Student: The target is a bacterial PIN domain-containing protein. Its site is a mostly helical surface with adjoining loops, and the binder is an antibody Fv.

Target: MQNVALIDSGPVVALFNTNDRFHKSTYKFIKSYKGSLFSSWPVVTEVVYLLSFSIDAQSDFLEWIERGSIQILDIQLEDLRYIKTRMKKYSDLSMDLADASLMCIAERQGIERIISIDSDFSIYKTLKGKFLQNLLKV

Starting binder: VH: EVTLKESGPALVKPTQTLTLTCTFSGFKYSKSIGEVGWIRQPPGKALEWLANIEDVDDKEYNPSLKNRLTISKDTSKNQVVLTMTNMDPVDTATYYCARWTIIYKIVWGQGTMVTVSS VL: DIQMTQSPSSLSASVGDRVTITCLASEDLGKKLAWYQQKPGKAPKLLIYAATYLQSGVPSRFSGSGSGTDYTLTISSLQPEDFATYYCQQLNGEPRTFGGGTKVEIK

A model of the two together, with the target as the first chain:
């Protein structure tokens, strides 16, 4: 039984910004999703930045985490070797720390699924040469 | 701090149509991640969900009452309206509106008693 | 429709007793379940959300547990103000059905 997925900043921003063109589809997906969600502190920071137009949206997002909807995992100093290598490998796509942190967590936790709007996750490969399965169809 | 207040008639005659309005106050953000619904409770009986409308305009109805219910919203007035046709004495109940969000911010109105009798 | 079977329908208990109320769902809810307390003439008050999380301001003697189809509300040491009717509500599907309620009365 595999009800575990990573979630990228794009869907989270879409969920908490009703003016986002992906808001409705993301809301419907998250409302029906029954599994566990994982993300990273770099993603949390990026989401808070992208929601800077509304303190209420930022607060609702943080409360969503506080109420247990997403488990946020740390990145450790020893992960930086992996992260630097992946960001360099995918520099033509401008892989950022948030993206790289999710790939790091995927490797570390054995997570094979992701919720993302961004097509770049169809290009990023794990060290075993596999793609994460994107559960969100937009 | 969102608060909800139900309004409508306290007395309705059988066969008439009931119209209830839920008015929001204290709604401080333009972003919405939830839904507003209606629940009723006959005196001394269990809570019964009637309908909800999502902030993205999808509507859902209790299947046993679907042909009698209509829910709509007027965002300019911060209102959600429930209409229930062909009222009968068995529909006598306290009617509540409530808001549920995906982050489990759940708020109930105080309720309004509706009596259906001739 | 997701059917919610709540038991018992009523119980009598003394102050200090441990009280357990159960809700059985006809299908897996993914922990999308809330527990409410309702006193006569008042709207329901949220106690537990997402099956196990205590709502802010609710005493720690209240707890929720369960997963899948089986869910439980526990009051570890019943207090005088806890004599009320309790409801579960599933939030997994439409309609958002309630359990039948459990009336907790003083013995």
């Amino acid at each position: 039984m595999q009800n575990v997925a990573l979630i990228d900043s794009g869907p989270v921003v879409a969920l908490f910004n009703t003016n986002d063109r992906f808001h409705k589809s993301t809301y419907k997906f998250i409302k029906s999703y029954k599994g566990s969600l994982f993300s990273s502190w770099p993603v949390v920071t990026e989401v808070v930045y992208l929601l800077s137009f509304s303190i209420d949206a930022q607060s609702d997002f943080l409360e969503w985490i506080e109420r247990g909807s997403i488990q946020i995992l740390d990145i450790q100093l020893e992960d930086l070797r992996y992260i630097k290598t992946r960001m360099k490998k995918y520099s033509d796509l401008s892989m950022d720390l948030a993206d790289a942190s999710l790939m790091c967590i995927a490797e570390r936790q054995g997570i094979e699924r992701i919720i993302s709007i961004d097509s770049d996750f169809s290009i990023y490969k794990t060290l075993k040469g596999k793609f994460l399965q994107n559960l969100l169809k937009v | 701090e969102v608060t909800l207040k139900e309004s409508g008639p306290a007395l309705v005659k059988p066969t008439q149509t009931l119209t209830l309005t839920c008015t929001f106050s204290g709604f401080k953000y333009s972003k919405s991640i939830g839904e507003v619904g209606w629940i009723r409770q006959p005196p001394g009986k269990a809570l019964e969900w009637l309908a909800n409308i999502e902030d993205v305009d999808d509507k859902e109805y209790n299947p046993s009452l679907k042909n009698r219910l209509t829910i709509s919203k007027d965002t300019s007035k911060n209102q959600v309206v429930l209409t229930m046709t062909n009222m009968d004495p068995v529909d006598t109940a306290t009617y509540y509106c409530a808001r549920w969000t995906i982050i489990y911010k759940i708020v109930w109105g105080q309720g309004t008693m509706v009596t259906v009798s001739s | 429709d997701i059917q919610m079977t709540q038991s018992p329908s009523s119980l009598s208990a003394s102050v200090g007793d441990r009280v357990t109320i159960t809700c059985l769902a006809s299908e897996d809810l993914g922990k999308k379940l809330a527990w409410y307390q309702q006193k006569p003439g008042k709207a329901p008050k949220l106690l537990i959300y997402a099956a196990t999380y205590l709502q802010s301001g609710v005493p720690s003697r209240f707890s929720g547990s369960g997963s899948g189809t089986d869910y439980t509300l526990t009051i570890s040491s019943l207090q005088p103000e806890d004599f009320a009717t309790y409801y579960c509500q599933q939030l997994n599907g439409e309609p958002r059905t309630f359990g039948g309620g459990t009336k907790v009365e003083i013995k």

How should I read the results?

Tutor: All the structures and effects on binding come from a predictive model, not from laboratory measurement. Numbering runs sequentially along each chain, without an antibody scheme. Binder residues are marked heavy or light, and the rest are the target's. Each variant is compared with the parent sequence, meaning the best design so far.

Student: Heavy Ile103, in CDR-H3, rests against the target's Phe16, Asp60, Glu63 and Trp64. With heavy I103A, is binding tightened or loosened?

Tutor: Tightened, by the look of the prediction, so this becomes the parent sequence. The alanine keeps Trp64 and forms a backbone hydrogen bond to Arg67, while heavy Lys105 loses its salt bridge to Asp60. A smaller side chain may let the loop settle nearer Arg67.

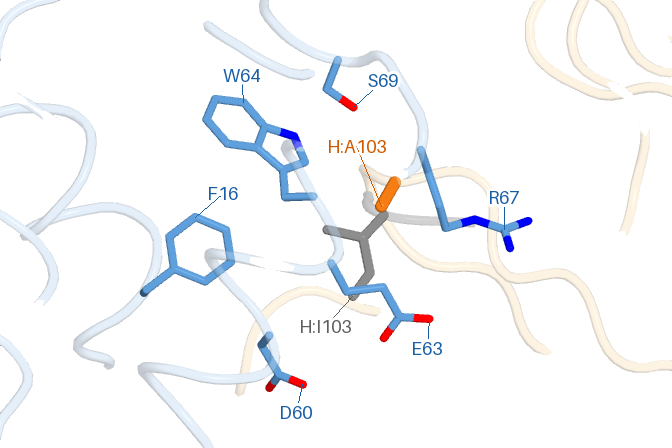
Heavy I103A near Phe16, Trp64 and Arg67, with the old side chain gray, the new one orange and target residues blue. Each close-up shows one of several predicted models, with close polar atoms joined by dashes; the discussion ignores those that don't recur across predictions.

Student: Light Tyr49, in the framework, lies against Arg67, and light Tyr53, in CDR-L2, against Arg67 and Gly68. Is the variant with light Y49P and Y53L a weaker or stronger partner?

Tutor: Weaker, the model suggests. It finds no reliable pose, so the new contacts are unknown. Removing the aromatic rings beside Arg67 may be the cost, but neither replacement can be blamed alone.

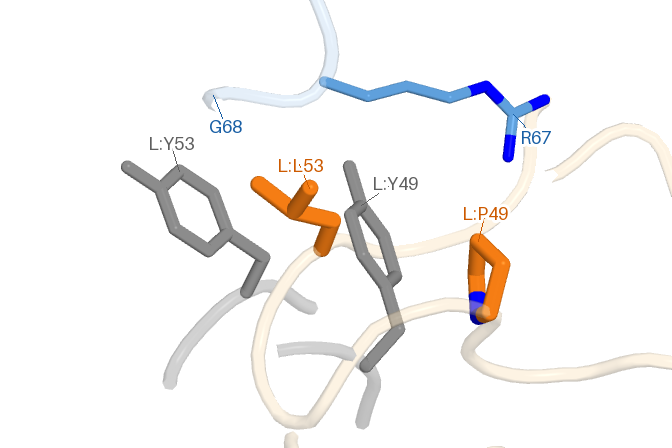
Light Y49P and Y53L with the target's Arg67 and Gly68.

Student: Light Y49T changes only the framework tyrosine that meets Arg67. Is binding up, down or flat?

Tutor: Predicted to be sharply down, again without a trustworthy pose. Tyrosine offers a broad face to arginine's flat, charged group, which threonine probably cannot supply.

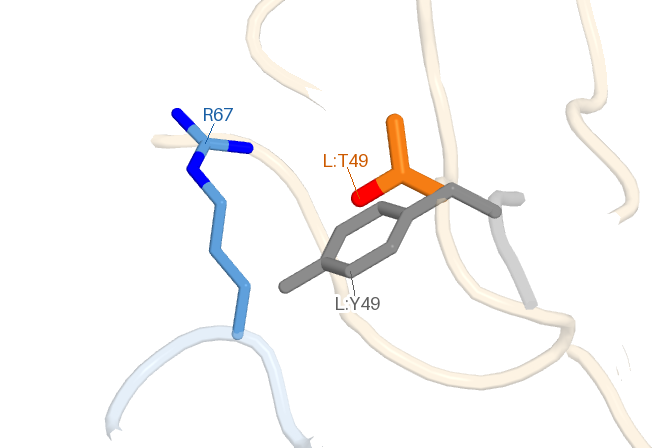
Light Y49T with the target's Arg67.

Student: Heavy Ile102, in CDR-H3, sits among Leu15, Tyr27, Ile30 and Lys31. Does heavy I102Q make a better or a worse binder?

Tutor: A far worse one, as computed. The variant cannot be placed with confidence, but a polar amide is probably a poor match for this largely hydrophobic patch.

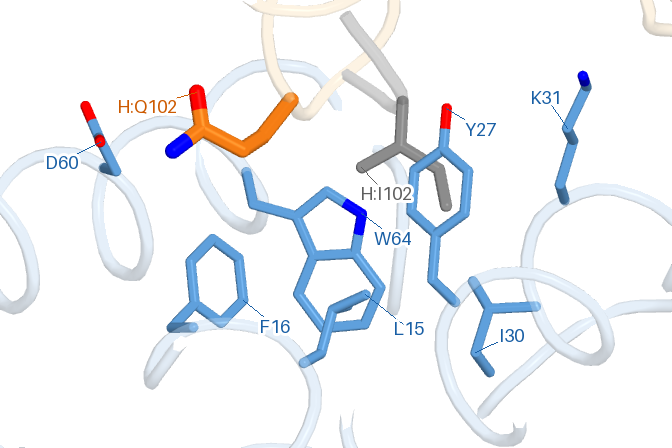
Heavy I102Q laid onto the earlier design's pose, with the target's Leu15, Tyr27, Ile30 and Lys31.

Student: Light Gln55, in CDR-L2, hydrogen-bonds to Arg67. Is light Q55D neutral as far as binding goes?

Tutor: No, it is predicted to be very detrimental, and no dependable pose emerges. An acid near arginine sounds attractive, but aspartate is shorter than glutamine and may fail to reach it, leaving a charge that is costly to bury.

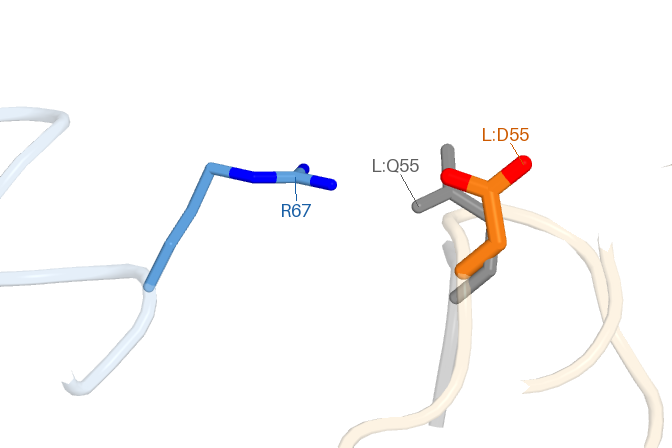
Light Q55D laid onto the earlier design's pose, with the target's Arg67.

Student: Heavy Lys31, in CDR-H1, only grazes Thr18. Does heavy K31R tighten or loosen binding?

Tutor: It tightens it in the model, and the replacement is carried forward. The arginine also just brushes Thr18, so the contacts don't explain the gain.

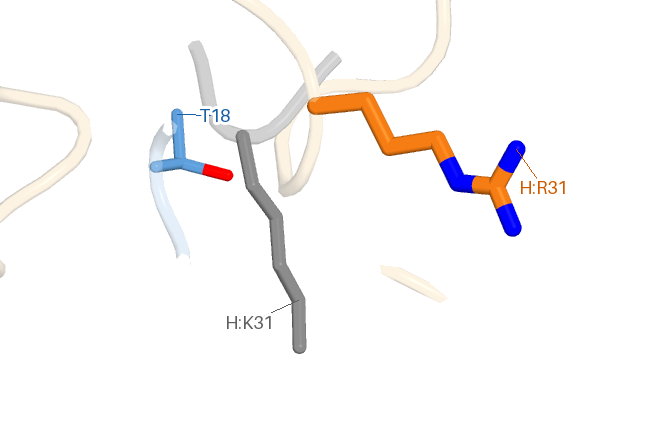
Heavy K31R with the target's Thr18, the old binder laid onto the new pose.

Student: Back to light Tyr49 and its contact with Arg67. Is the light Y49Q variant a weaker or stronger partner?

Tutor: Much weaker, it appears from the prediction, and its placement is uncertain. Glutamine is longer than threonine and can hydrogen-bond, yet that seems no substitute for the ring.

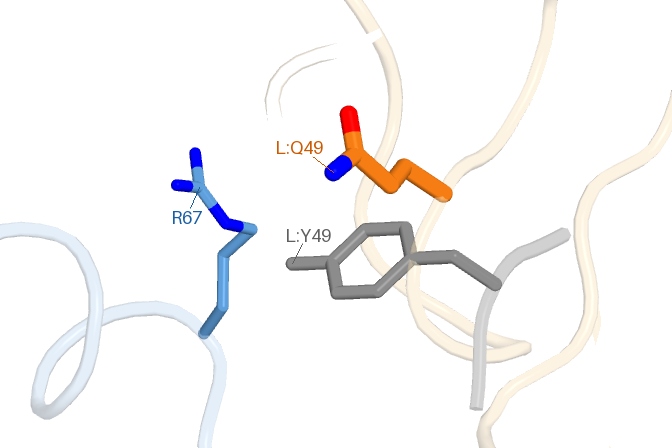
Light Y49Q with the target's Arg67.

Student: Heavy Ile33, in CDR-H1, touches Leu15, Phe16 and Asp60, while light Tyr53 touches Arg67 and Gly68. After heavy I33T with light Y53R, is binding up, down or flat?

Tutor: Up, as modelled, and both join the parent sequence. The threonine has no steady contact, and the arginine rests on Gly68. Elsewhere, heavy Glu35 gains a hydrogen bond to Tyr27, and light Lys32 gains one to the backbone of Ser32. Those bonds may outweigh the lost packing, though neither replacement can take the credit alone.

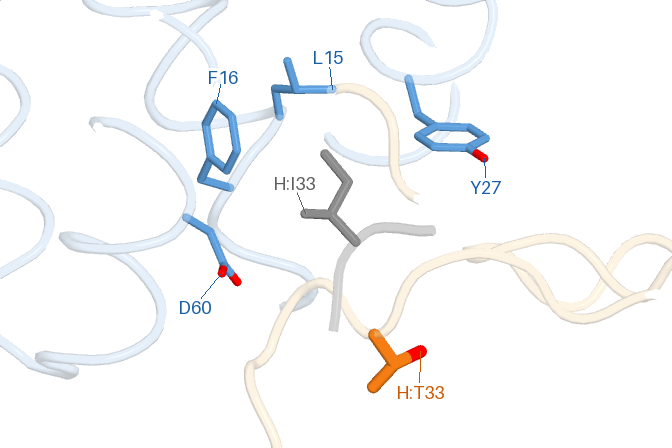
Heavy I33T with the target's Leu15, Phe16, Tyr27 and Asp60.

Student: Heavy Val56, in CDR-H2, leans on Lys24 and Tyr27. Is the binder better or worse with heavy V56Y?

Tutor: It is predicted to be far worse. The tyrosine meets His23 and Lys24 but not Tyr27. Perhaps the ring is too bulky for the space valine fills.

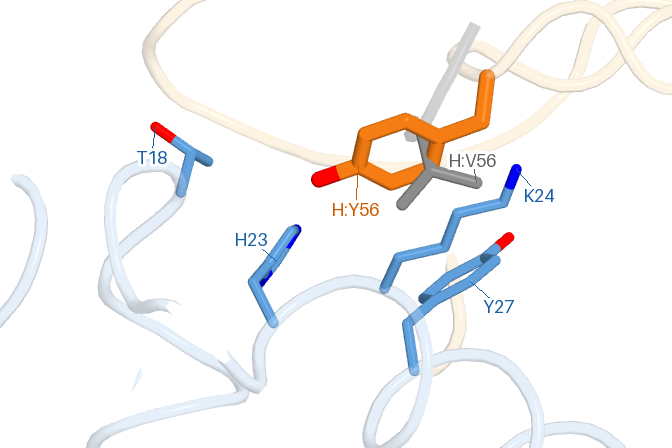
Heavy V56Y with the target's His23, Lys24 and Tyr27.

Student: Its neighbour, heavy Asp55, makes glancing contact with Thr18 and His23. Is heavy D55G a neutral change?

Tutor: Yes, about neutral in the prediction, so the parent sequence stays. Glycine makes no lasting contact. Heavy Glu54 loses its salt bridges to Lys28 and Lys31, and heavy Val56 leaves Lys24. In exchange, heavy Thr33 meets Thr18, heavy Glu54 hydrogen-bonds to His23, and light Arg53 bonds to the Arg67 backbone. The gains and losses plausibly cancel.

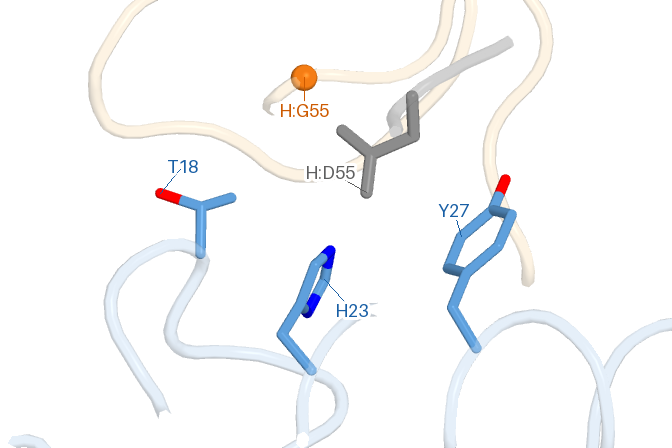
Heavy D55G with the target's Thr18, His23 and Tyr27.

Student: Light Y49I puts a branched hydrophobic residue where tyrosine meets Arg67. Is binding tightened or loosened?

Tutor: Greatly loosened, by the model's account. Isoleucine still touches Arg67, but backbone hydrogen bonds vanish between heavy Ala103 and Arg67, light Asp28 and Lys34, and light Lys32 and Lys31. A new backbone bond from heavy Val56 to Lys24 and a salt bridge from light Glu27 to Lys34 apparently cannot compensate. Tyrosine's shape seems to matter beyond simple hydrophobicity.

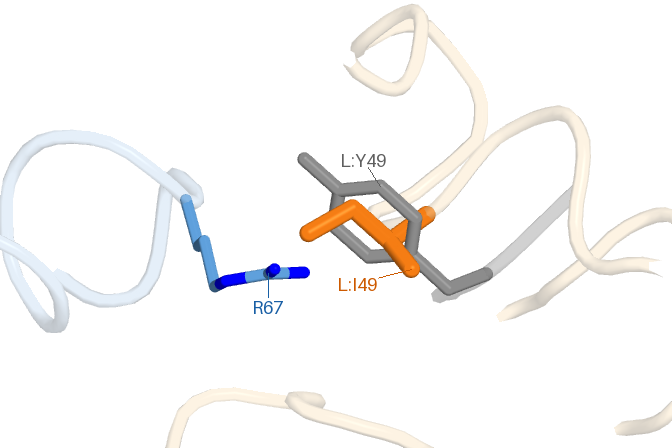
Light Y49I with the target's Arg67.

Student: Heavy Lys105, in CDR-H3, lies against Glu63 and forms a salt bridge with it. Is the heavy K105D variant a weaker or stronger partner?

Tutor: Stronger, according to the prediction, and it becomes the parent sequence. The aspartate sits near Glu63, a like charge, but now contacts Arg67. Having an acid beside that arginine may outweigh the repulsion, though the contacts explain this only partly.

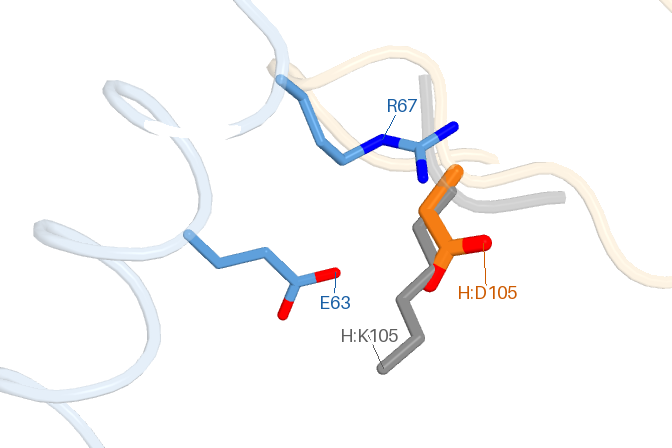
Heavy K105D with the target's Glu63 and Arg67.

Student: Heavy Ser32, in CDR-H1, skims Thr18, and heavy Asp55 now hydrogen-bonds to His23. Up, down or flat after heavy S32A with D55V?

Tutor: Computed binding is roughly flat, so neither is kept. The alanine brushes Thr18 and Asp60, and the valine rests on Thr18. Heavy Glu35 gains packing with Tyr27, and heavy Glu54 and Val56 pick up His23. That may offset the salt bridges lost from heavy Arg31 to Asp56 and from heavy Glu54 to Lys28 and Lys31.

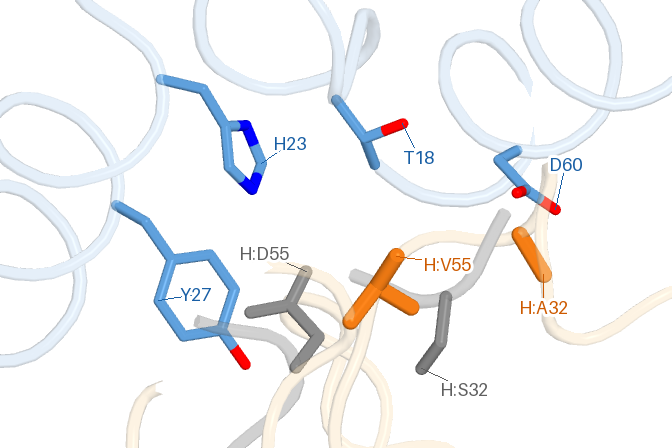
Heavy S32A and D55V with the target's Thr18, His23, Tyr27 and Asp60.

Student: In this parent sequence, heavy Ile102 touches Phe16 and Trp64 as well as Leu15, Tyr27, Ile30 and Lys31. Does heavy I102Q give a better or a worse binder here?

Tutor: Once more, a far worse one in the model. Of those contacts, glutamine keeps only Lys31, while adding a backbone hydrogen bond to Ser69. Heavy Gly34 and Asp55 pick up Tyr27, and light Lys32 loses its bond to Ser32. Giving up the hydrophobic patch is the likely cost.

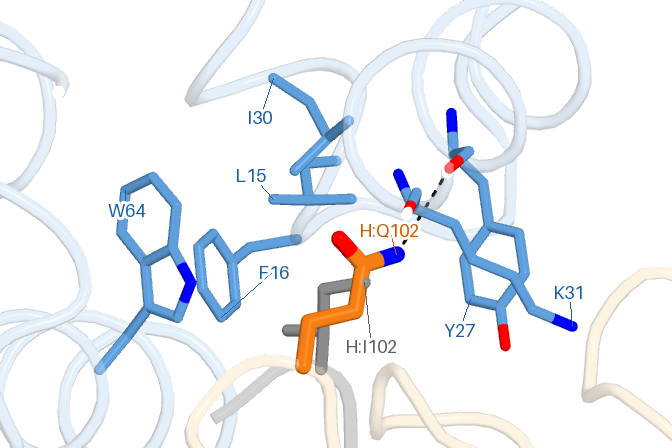
Heavy I102Q with the target's Leu15, Phe16, Tyr27, Ile30, Lys31 and Trp64.

Student: Heavy Glu54, in CDR-H2, rests on Tyr27 and pairs with Lys28 and Lys31, while heavy Ile102 fills that same patch. Is heavy E54D with I102L neutral?

Tutor: No, the pair is predicted to be detrimental. Aspartate keeps Tyr27 and Lys31 but misses Lys28. Leucine gains a backbone bond to Ser69 but loses Phe16 and Trp64. Heavy Arg31 also parts from Asp56, heavy Thr33 from Phe16, and heavy Glu35 loses its bond to Tyr27. Reach and shape may both matter, but their shares cannot be separated.

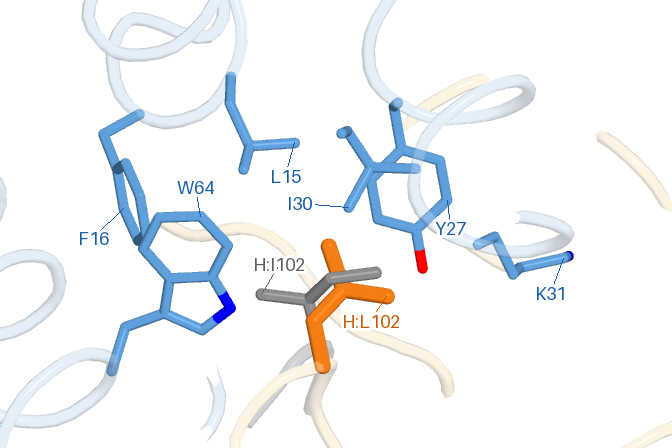
Heavy I102L with the target's Leu15, Phe16, Tyr27, Ile30, Lys31 and Trp64.

Student: Heavy Arg31 has a salt bridge to Asp56, and light Asp28, in CDR-L1, a backbone hydrogen bond to Lys34. With heavy R31K and light D28W, is binding tightened or loosened?

Tutor: Loosened, going by the prediction. The lysine merely grazes Thr18, and the tryptophan lies against Lys34 without that bond. Losing these polar links probably hurts. This fits the earlier preference for arginine, although either replacement could contribute.

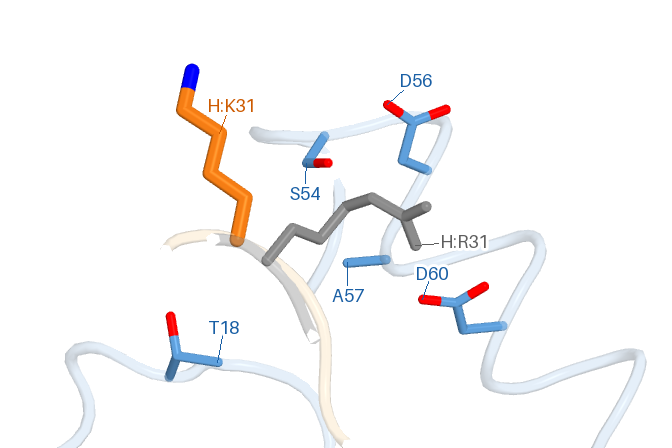
Heavy R31K with the target's Thr18, Asp56 and Asp60.

Student: Which design comes out best overall?

Tutor: The one carrying heavy K31R, I33T, I103A and K105D with light Y53R. It is predicted to bind far better than the start, with moderate confidence in its modelled interface.

Final binder: VH: EVTLKESGPALVKPTQTLTLTCTFSGFKYSRSTGEVGWIRQPPGKALEWLANIEDVDDKEYNPSLKNRLTISKDTSKNQVVLTMTNMDPVDTATYYCARWTIAYDIVWGQGTMVTVSS VL: DIQMTQSPSSLSASVGDRVTITCLASEDLGKKLAWYQQKPGKAPKLLIYAATRLQSGVPSRFSGSGSGTDYTLTISSLQPEDFATYYCQQLNGEPRTFGGGTKVEIK

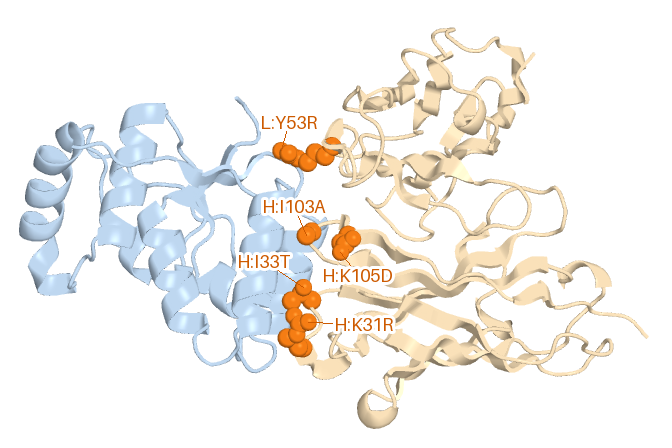
The whole final complex, with the target pale blue, the binder pale orange and side chains that differ from the start as orange spheres.

Student: So what does this target want from a binder?

Tutor: The predictions favor a hydrophobic anchor, isoleucine at heavy 102, in the patch around Leu15, Phe16, Tyr27, Ile30 and Trp64, with a small alanine beside it at heavy 103. They also favor surrounding Arg67 with the ring of light Tyr49, the amide of light Gln55, backbone bonds from heavy Ala103 and Tyr104, and aspartate rather than lysine at heavy 105.

Around that core, the favored design meets Lys24, Lys28 and Lys31 with the acids heavy Glu35, Glu54 and Asp58. Heavy Arg31 reaches Asp56, and light Lys32 bonds to the target's backbone from Lys31 to Tyr33. Heavy Thr33 and light Arg53 are supported only as a pair, while heavy 55 appears tolerant.

The predictions argue against a polar amide at heavy 102, a bulky ring in place of compact heavy Val56, a short acid at light 55, and giving up the tyrosine at light 49, even though it lies in the framework.